Design review of a minibinder against an oyster C1q-like protein

The target was a complement C1q subcomponent subunit B-like protein from Saccostrea, possibly a single domain of it: MMKSLWQLRYAIFLCGTCMFANARPKVAFTATLTRVTHLAYHQAVKYDRVLSNIGRAYHPWTGHFTVPMDGVYLISCTAMSETNMAAYVQIIKNRQVMSTLHSSAGTYPQSSQTLVLRLRKNDRVWVRGMFHNQILNDNSSYNVFTGVLLN

The starting design was a minibinder of 93 residues: SEEDKKQDLKLIKEVLRLLRKVLRELKESPGEKKEILKKYIKKLEKIKKRVKNPKNKQFVQDVINNLKEGPTPKQVEAIIDVAKVKIRKLEAQ

Modelled complex:
């Protein structure tokens, strides 16, 4: 029990020291795509390959990260579109645009954004498409959505 | 039909031309953003009515919806990139 708490707090410390005697619940997820994914206007990207989901706050069925507790979070997204298509998606908090990912059409254009955000319990963070018939190209986890509670 | 495809391509090219005007006007007159977007959304609604193919009509609707969200100039540049792709796909058919 105590070794496990120390190992976890030590790992968080290597990323951003935590001195709490009673460790807060850990919240971290990484989800990717397993296949070519078609987008629609304002449709959530539903990352179906869950590499990690500590705290179970990422929901593959909706594509939403539902913030389980107030805190400072790292949020990251990488999008790769089909060749000869522009990549154009947005990171959304609730209904607010937090960041835009754009790369002009070319050979598998790719864009990434990483944010550090103060989030509140029950905020929903997700990635959305902006046009029907846009295609995120994937067969090897090029498209990634990640969230980590830092403190 | 081939005539419908030709007409739709011409209309989607007009959408791109209007988007370039939106970009220019937003850069030149940032304080008039709402009025600029309203003006061009009206023009795009008229184009949408003339588009024949349902997928092409949906594309024009997607452009309209994106403009209704009040995009920045950089976001309009992204919309332009998507329109260029649409045109290339139509030209390849």
């Amino acid at each position: 029990m105590m070794k496990s708490l120390w190992q976890l707090r030590y790992a968080i410390f290597l990323c951003g020291t935590c001195m709490f005697a009673n460790a807060r619940p850990k919240v971290a997820f990484t989800a990717t795509l397993t296949r070519v994914t078609h987008l629609a206007y304002h449709q959530a990207v539903k990352y179906d390959r869950v590499l990690s989901n500590i705290g179970r706050a990422y929901h593959p069925w909706t594509g939403h990260f539902t913030v389980p507790m107030d805190g400072v979070y790292l949020i990251s997204c990488t999008a790769m579109s089909e060749t000869n298509m522009a990549a154009y998606v947005q990171i959304i908090k609730n209904r607010q645009v937090m960041s835009t990912l754009h790369s002009s059409a070319g050979t598998y254009p790719q864009s990434s954004q990483t944010l550090v955000l103060r989030l509140r319990k029950n905020d929903r963070v997700w990635v959305r498409g902006m046009f029907h018939n846009q295609i995120l190209n994937d067969n090897s986890s090029y498209n990634v959505f990640t969230g980590v509670l830092l403190n | 039909s081939e005539e419908d495809k030709k007409q739709d391509l011409k209309l989607i090219k007009e959408v791109l031309r209007l988007l370039r005007k939106v970009l220019r006007e937003l850069k030149e007159s940032p304080g008039e953003k709402k009025e600029i977007l309203k003006k061009y959304i009206k023009k795009l609604e008229k184009i949408k009515k003339r588009v024949k193919n349902p997928k092409n009509k949906q594309f024009v609707q997607d452009v309209i919806n994106n403009l209704k969200e009040g995009p920045t100039p950089k976001q309009v540049e992204a919309i332009i990139d998507v329109a260029k792709v649409k045109i290339r796909k139509l030209e390849a058919q």

The site combined the target's strand residues Tyr88, Thr100, His102 and Arg128 with loops bearing Tyr41, His42, Asn84, Met85, Ser104 and Met130 to His132. The binder met it with helix 3, from Gln58 to Glu69, and helix 4, from Gln75 to Val85. All structures and binding effects here were computed, not measured, and may be mistaken. Each round made replacements in the reference, meaning the best binder so far.

Round 1 changed asparagine 66 to tyrosine, alanine 78 to lysine and aspartate 81 to asparagine. The variant was much less likely to bind, by the model. Asn66 had hydrogen-bonded to the target's Met130 backbone, Ala78 had rested against target Tyr88 and His102, and Asp81 had bonded to target His102 and Ser104. Larger side chains at 66 and 78 may have crowded the interface, but no reliable pose emerged to check this.

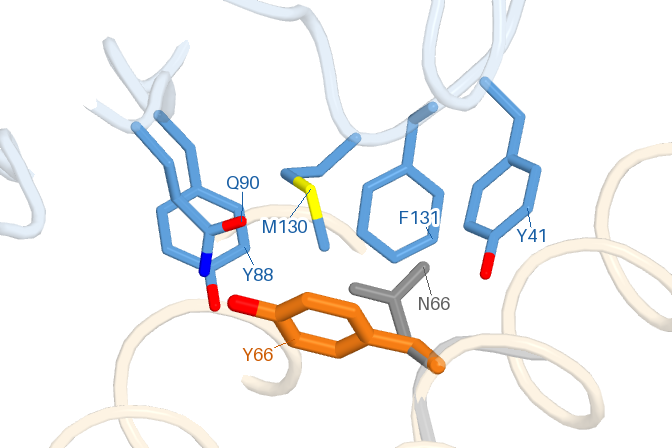
Asparagine 66 to tyrosine near target Met130 and Phe131, with the old side chain gray, the new one orange and target residues blue. Only one of the repeated predictions is pictured each time, with dashes for its possible hydrogen bonds; the text follows the consensus of the predictions, so the two can differ.

Round 2 took asparagine 66 to valine and glutamate 69 to leucine, which the calculation strongly disfavored. Glu69 had made hydrogen bonds to the target's Tyr41 and His42 and a salt bridge with its Arg128. Hydrocarbon side chains could supply neither these links nor the one from Asn66, a plausible reason for the loss.

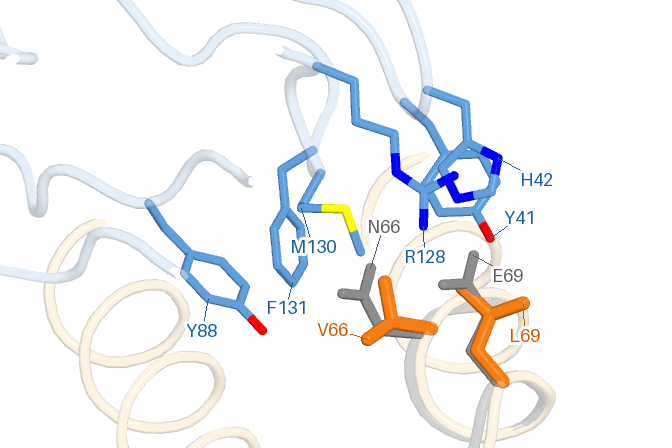
Glutamate 69 to leucine and asparagine 66 to valine, with target Tyr41, His42, Arg128 and Met130.

Round 3 changed only valine 82 to tyrosine and gave a far poorer predicted binder. Val82 had lain against the target's Tyr88 and Phe131. The model could not place the variant with confidence, so how the ring affected this particular design remained unclear.

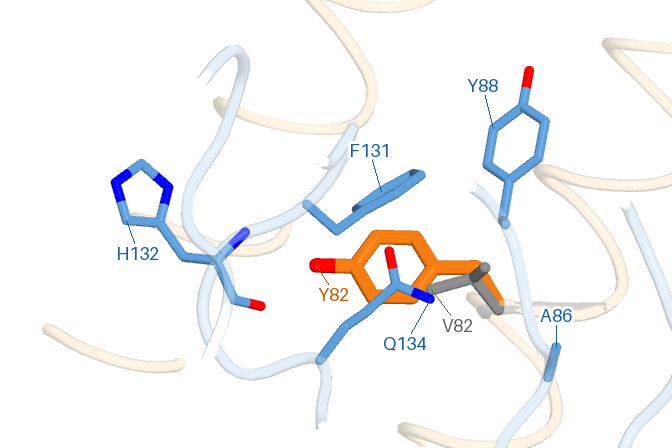
Valine 82 to tyrosine beside target Tyr88, Phe131 and Gln134.

In round 4, aspartate 62 to phenylalanine was predicted to be very harmful. Asp62 had leaned on the target's Phe131 and His132 and hydrogen-bonded to both the backbone and side chain of that histidine. A phenyl ring cannot replace those bonds, which suggested that this spot needed a polar partner despite its aromatic surroundings.

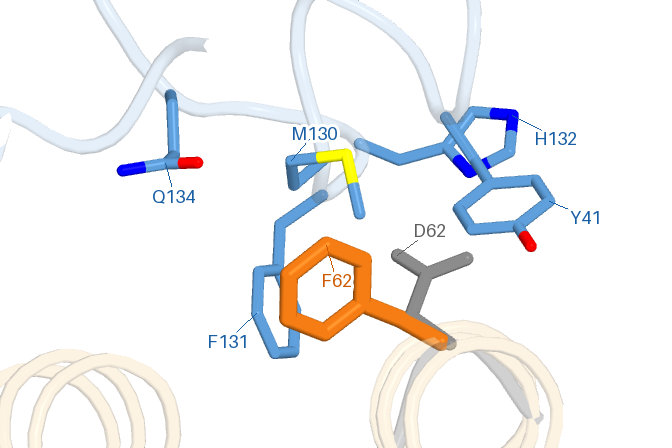
Aspartate 62 to phenylalanine next to target Phe131 and His132.

Round 5 combined glutamate 69 to tryptophan, aspartate 81 to threonine and valine 82 to phenylalanine. The design was predicted to bind much worse. It gave up the carboxylates that had engaged the target's Tyr41, His42, Arg128, His102 and Ser104, while adding bulk on both helices. Blame could not be assigned to any one replacement.

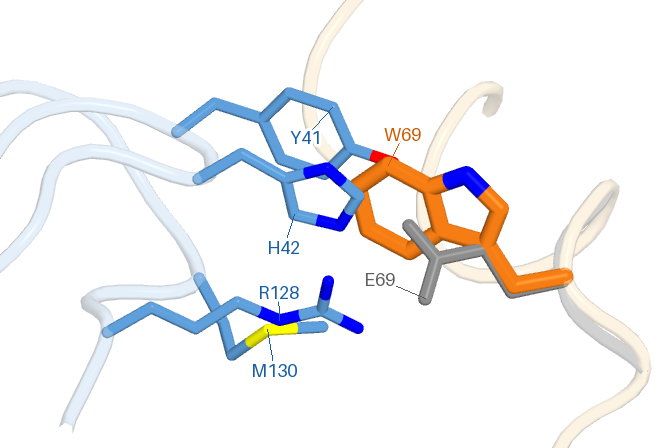
Glutamate 69 to tryptophan among target Tyr41, His42 and Arg128.

Round 6 paired aspartate 62 to glutamate with glutamate 69 to threonine, and binding became far less likely, by the model. Glu62 kept the charge facing target His132 but on a longer side chain, while Thr69 was neutral and probably too short for the old partners of Glu69. Either mismatch could have unsettled helix 3.

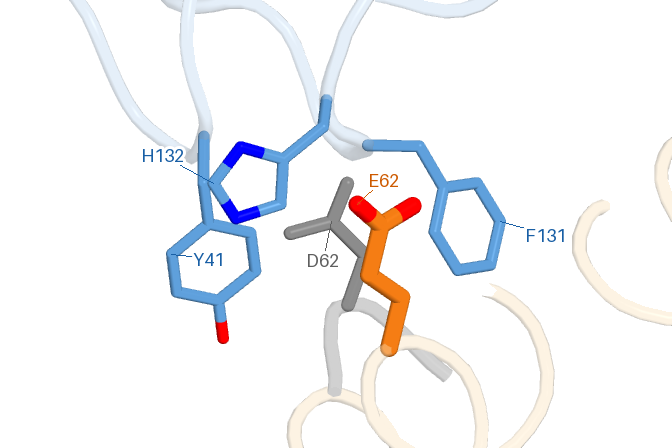
Aspartate 62 to glutamate with target Tyr41, Phe131 and His132.

Round 7 changed glutamine 75 to aspartate and lysine 84 to glutamate. The calculation favored the pair, and this design became the reference. Gln75 had hydrogen-bonded to the target's Thr100, whereas Asp75 only grazed Thr100 and Tyr88. Position 84 had no lasting target contact in either form. Elsewhere, Asp81 gained a bond to the target's Ala105 backbone, while Ile79 left target Phe131 and Val82 left target Tyr88. Helix 4 may have settled differently, but the contacts did not clearly explain the gain.

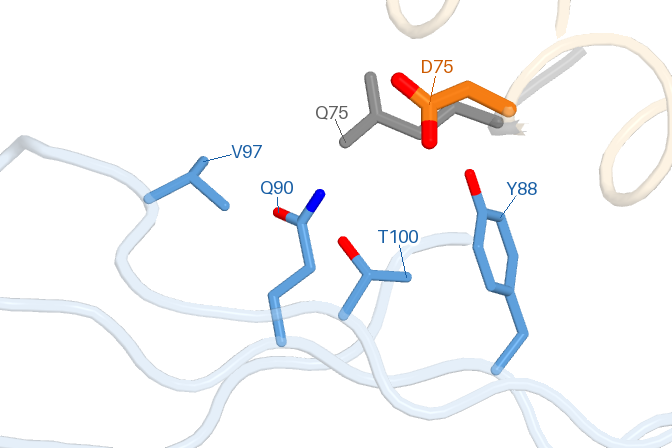
Glutamine 75 to aspartate near target Tyr88 and Thr100.

Round 8 made the replacements arginine 20 to lysine, leucine 44 to threonine and valine 82 to tyrosine. The result was a better predicted binder, and all three were carried forward. Positions 20 and 44, in helices 1 and 2, made no steady contact with the target. Val82 had packed only against target Phe131, whereas Tyr82 also reached Met85, Ala86 and Gln134, hydrogen-bonding to the Ala86 backbone and to Gln134. A ring tipped with a hydroxyl can serve such a partly greasy, partly polar patch.

Around it, Asp75 settled on target Tyr88, Ile79 returned to Phe131, and Asp81 traded its His102 bond and Ser104 packing for contact with Ala86. Binder Val63 lost touch with Phe131. Tyrosine looked the likeliest contributor, but it had been strongly disfavored in round 3, so any benefit apparently depended on other changes made since.

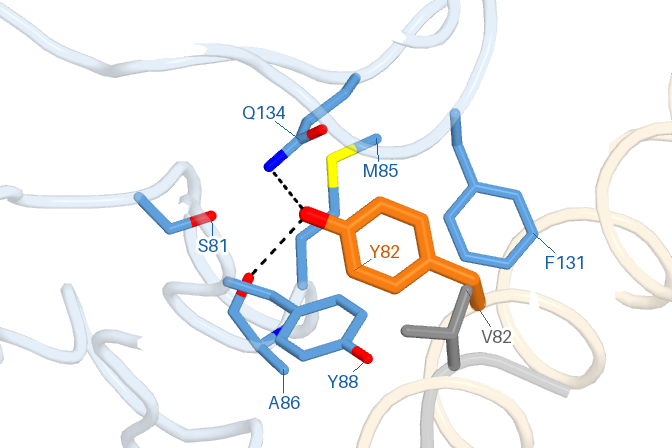
Valine 82 to tyrosine among target Met85, Ala86, Phe131 and Gln134.

Round 9 changed asparagine 65 to glycine, aspartate 75 to glutamine and tyrosine 82 to valine. This design was predicted to bind worse, so the reference stood. Gln75 recovered its bond to target Thr100, but Val82 kept only the Phe131 contact. Gly65 scarcely met target Tyr41, against which Asn65 had packed. Although Asp62 and Val63 picked up some packing, Glu69 lost its bonds to target Tyr41 and His42. The loss fitted a useful role for Tyr82 without isolating it.

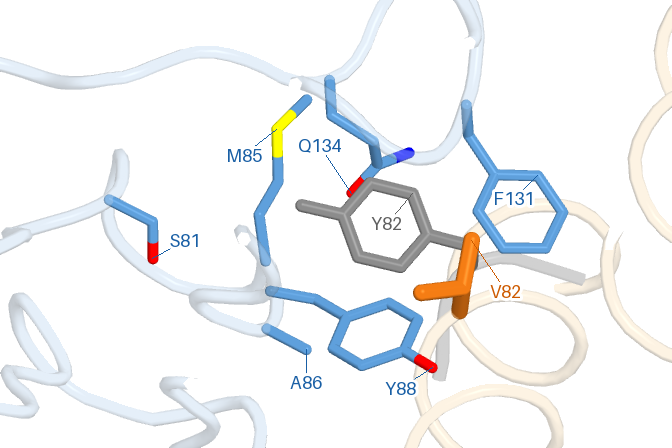
Tyrosine 82 to valine with target Met85, Ala86, Phe131 and Gln134.

In round 10, asparagine 65 to aspartate, lysine 74 to serine and isoleucine 79 to leucine together gave a much poorer predicted binder. The original residues had packed against the target's Tyr41, His102 and Phe131, respectively. Added charge, shorter reach or altered branching could each have spoiled the fit, and no dependable pose was available to distinguish them.

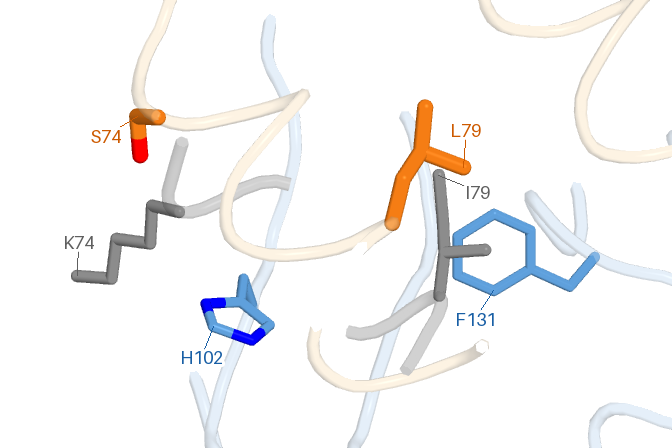
Isoleucine 79 to leucine and lysine 74 to serine, with target Phe131 and His102.

Round 11 took aspartate 81 to valine and tyrosine 82 to lysine. The calculation heavily disfavored the combination. Valine could not keep the bond from Asp81 to the target's Ala105 backbone, and lysine put a flexible, charged chain where the ring had covered target Met85, Ala86 and Phe131. Helix 4 probably lost much of its hold on these loops.

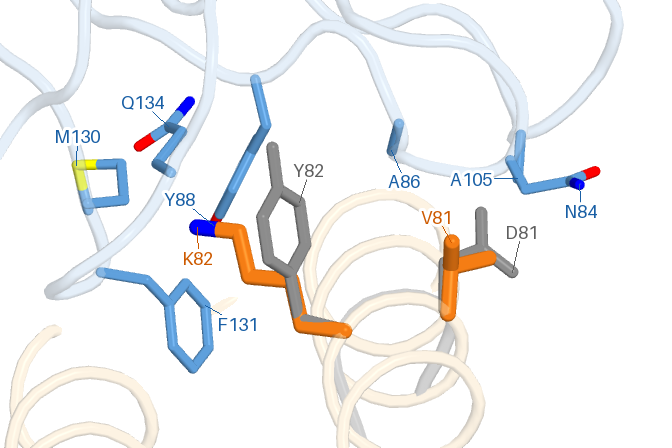
Tyrosine 82 to lysine and aspartate 81 to valine, near target Ala86, Ala105 and Phe131.

Round 12 changed glutamine 58 to tyrosine and lysine 74 to glutamine, leaving the design far less likely to bind, by the model. Gln58 had packed against and hydrogen-bonded to target His132, and Lys74 had lain along target His102. A rigid ring may have fitted poorly at 58, although the loss of lysine's reach and charge could equally have mattered.

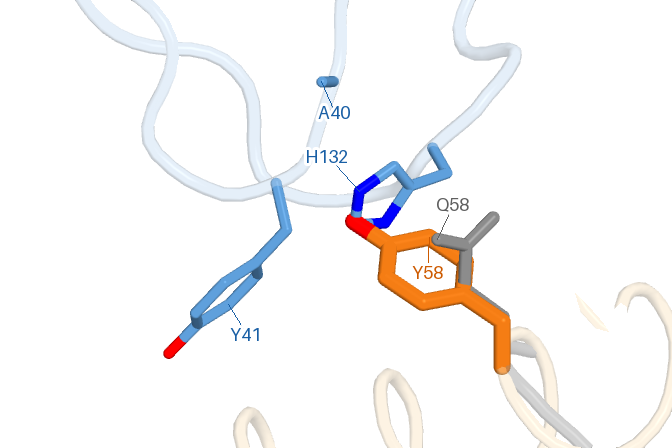
Glutamine 58 to tyrosine beside target Tyr41 and His132.

Round 13 introduced glutamate 69 to aspartate, aspartate 75 to asparagine and valine 85 to aspartate. The set was predicted to be highly harmful. Asp69 kept its charge but may have fallen short of the target's Tyr41 and His42. Asn75 removed a charge beside target Tyr88, and Asp85 added one against the nonpolar side chain of target Met85. Their effects could not be separated.

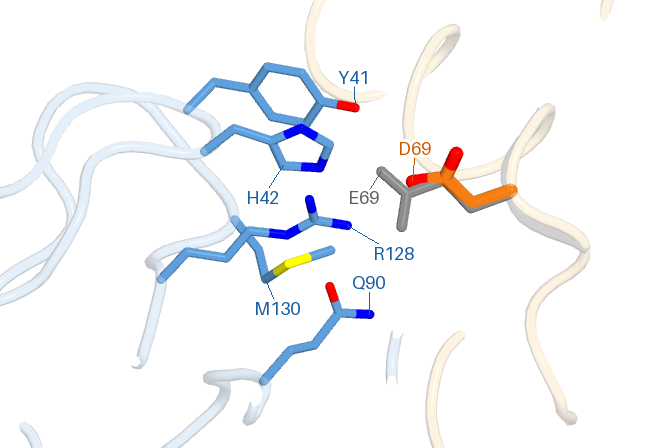
Glutamate 69 to aspartate with target Tyr41, His42 and Arg128.

Round 14 changed asparagine 65 to isoleucine, glutamate 77 to tyrosine and lysine 89 to isoleucine, and the variant was predicted to bind far worse. Asn65 had rested on target Tyr41, while Glu77 had only brushed target Ser104, and Lys89 target Met85 and Asn133. These light contacts explained little, though the more hydrophobic residues may have been ill suited to the rim of the interface.

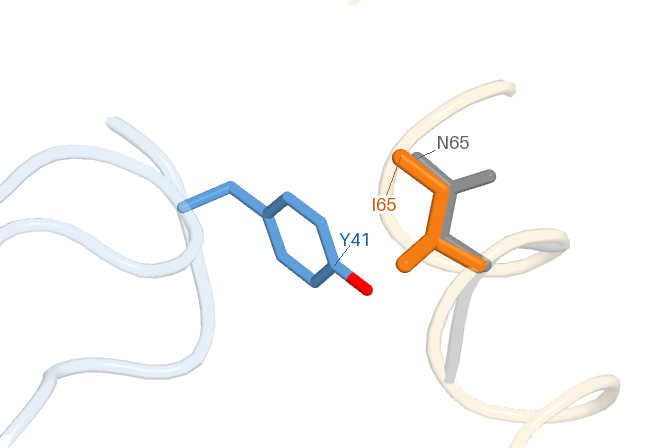
Asparagine 65 to isoleucine next to target Tyr41.

Round 15 made one replacement, asparagine 66 to aspartate, which was strongly disfavored by the calculation. Asn66 had bonded to the target's Met130 backbone while packing against Phe131. Aspartate is nearly the same shape, but it is charged and lacks the amide's hydrogen-bond donor. The position therefore seemed to need a neutral amide, consistent with the earlier tyrosine and valine variants.

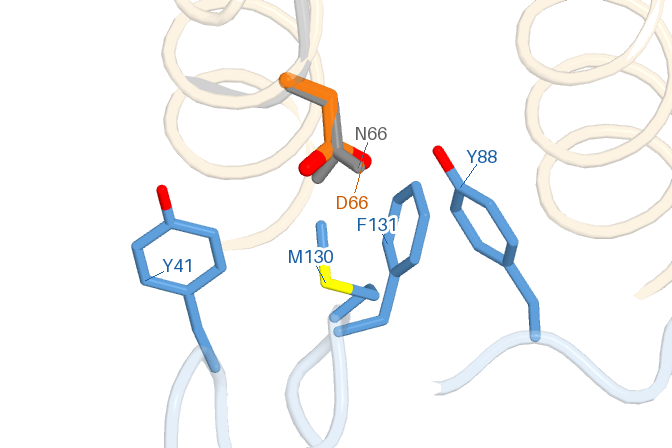
Asparagine 66 to aspartate beside target Met130 and Phe131.

Round 16 paired aspartate 62 to alanine with aspartate 81 to glutamate and produced a far poorer predicted binder. Alanine could not make the bonds to target His132, and the longer glutamate may have overshot the target's Ala105 backbone. Given round 4, losing Asp62 might have been enough by itself.

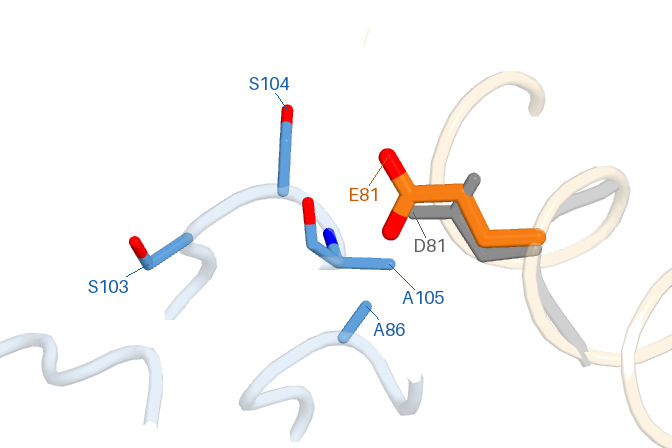
Aspartate 81 to glutamate near target Ala86, Ser104 and Ala105.

Round 17 changed asparagine 65 to phenylalanine, asparagine 66 to serine and aspartate 75 to tyrosine. By the model, the variant was much less likely to bind. The new rings replaced small residues that had packed against the target's Tyr41 and Tyr88, and may have lacked room. Serine could still donate a hydrogen bond but perhaps could not reach the target's Met130 backbone.

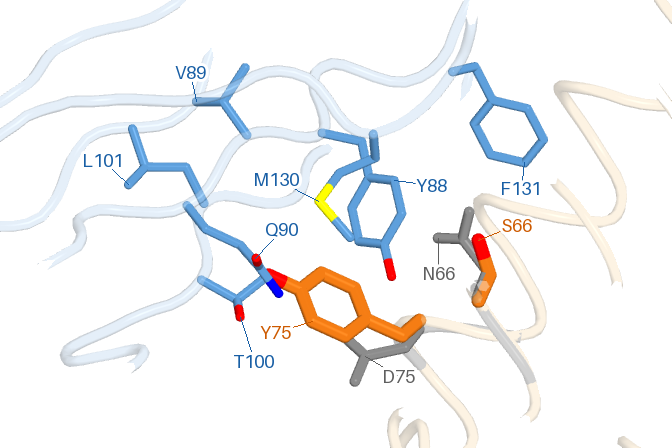
Aspartate 75 to tyrosine and asparagine 66 to serine, with target Tyr88, Thr100, Met130 and Phe131.

In round 18, valine 85 to alanine was predicted to be helpful and was kept. Val85 had packed against target Met85, whereas Ala85 made only glancing contact with it and with target Asn84. No new bond at this position explained the gain. Alanine suits a helix better than valine does, and its smaller size may also have eased the fit against the loop.

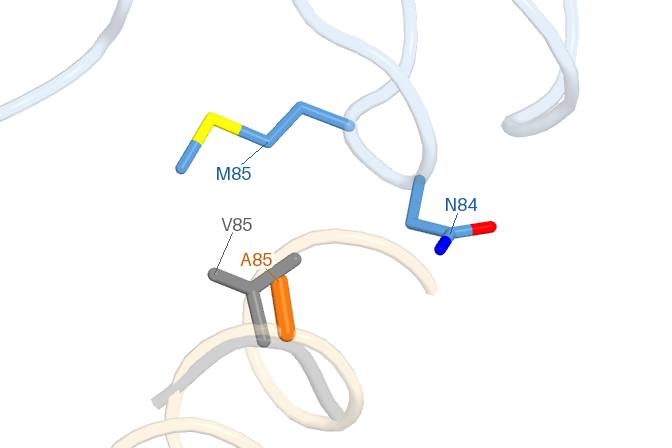
Valine 85 to alanine beside target Asn84 and Met85.

That design was the best overall, a far better predicted binder than the start, with a confidently modelled interface. It carried Lys20, Thr44, Asp75, Tyr82, Glu84 and Ala85: SEEDKKQDLKLIKEVLRLLKKVLRELKESPGEKKEILKKYIKKTEKIKKRVKNPKNKQFVQDVINNLKEGPTPKDVEAIIDYAEAKIRKLEAQ

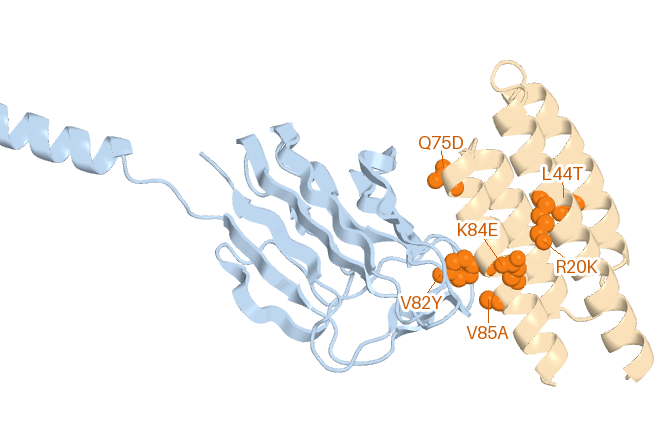
The final complex, with the target pale blue, the binder pale orange and side chains that differ from the start as orange spheres.

On helix 3, the predictions favored keeping the original polar residues: Asp62 bonded to target His132, the Asn66 amide to the target's Met130 backbone, and Glu69 to target Tyr41 and His42. Replacements at 62 and 66 were disfavored even alone, while those at 69 were only tried in combinations. Target Phe131 was the center of packing, surrounded by binder Phe59, Asp62, Asn66, Ile79 and Tyr82. Binder Gln58 and Asn65 rested on target His132 and Tyr41.

On helix 4, the favored design had a small Ala78 against target Tyr88 and His102, a short acidic Asp81 bonded to the target's Ala105 backbone, and a small residue at 85. Arg88 bonded to the target's Asn84 backbone, though it was never varied. Tyrosine at 82 supplied both packing and hydrogen bonds, but was favored only alongside the changes at 20, 44, 75 and 84. The predictions argued against trading the polar anchors for hydrophobic bulk, and against assuming that a near match, such as aspartate for asparagine at 66, would be harmless.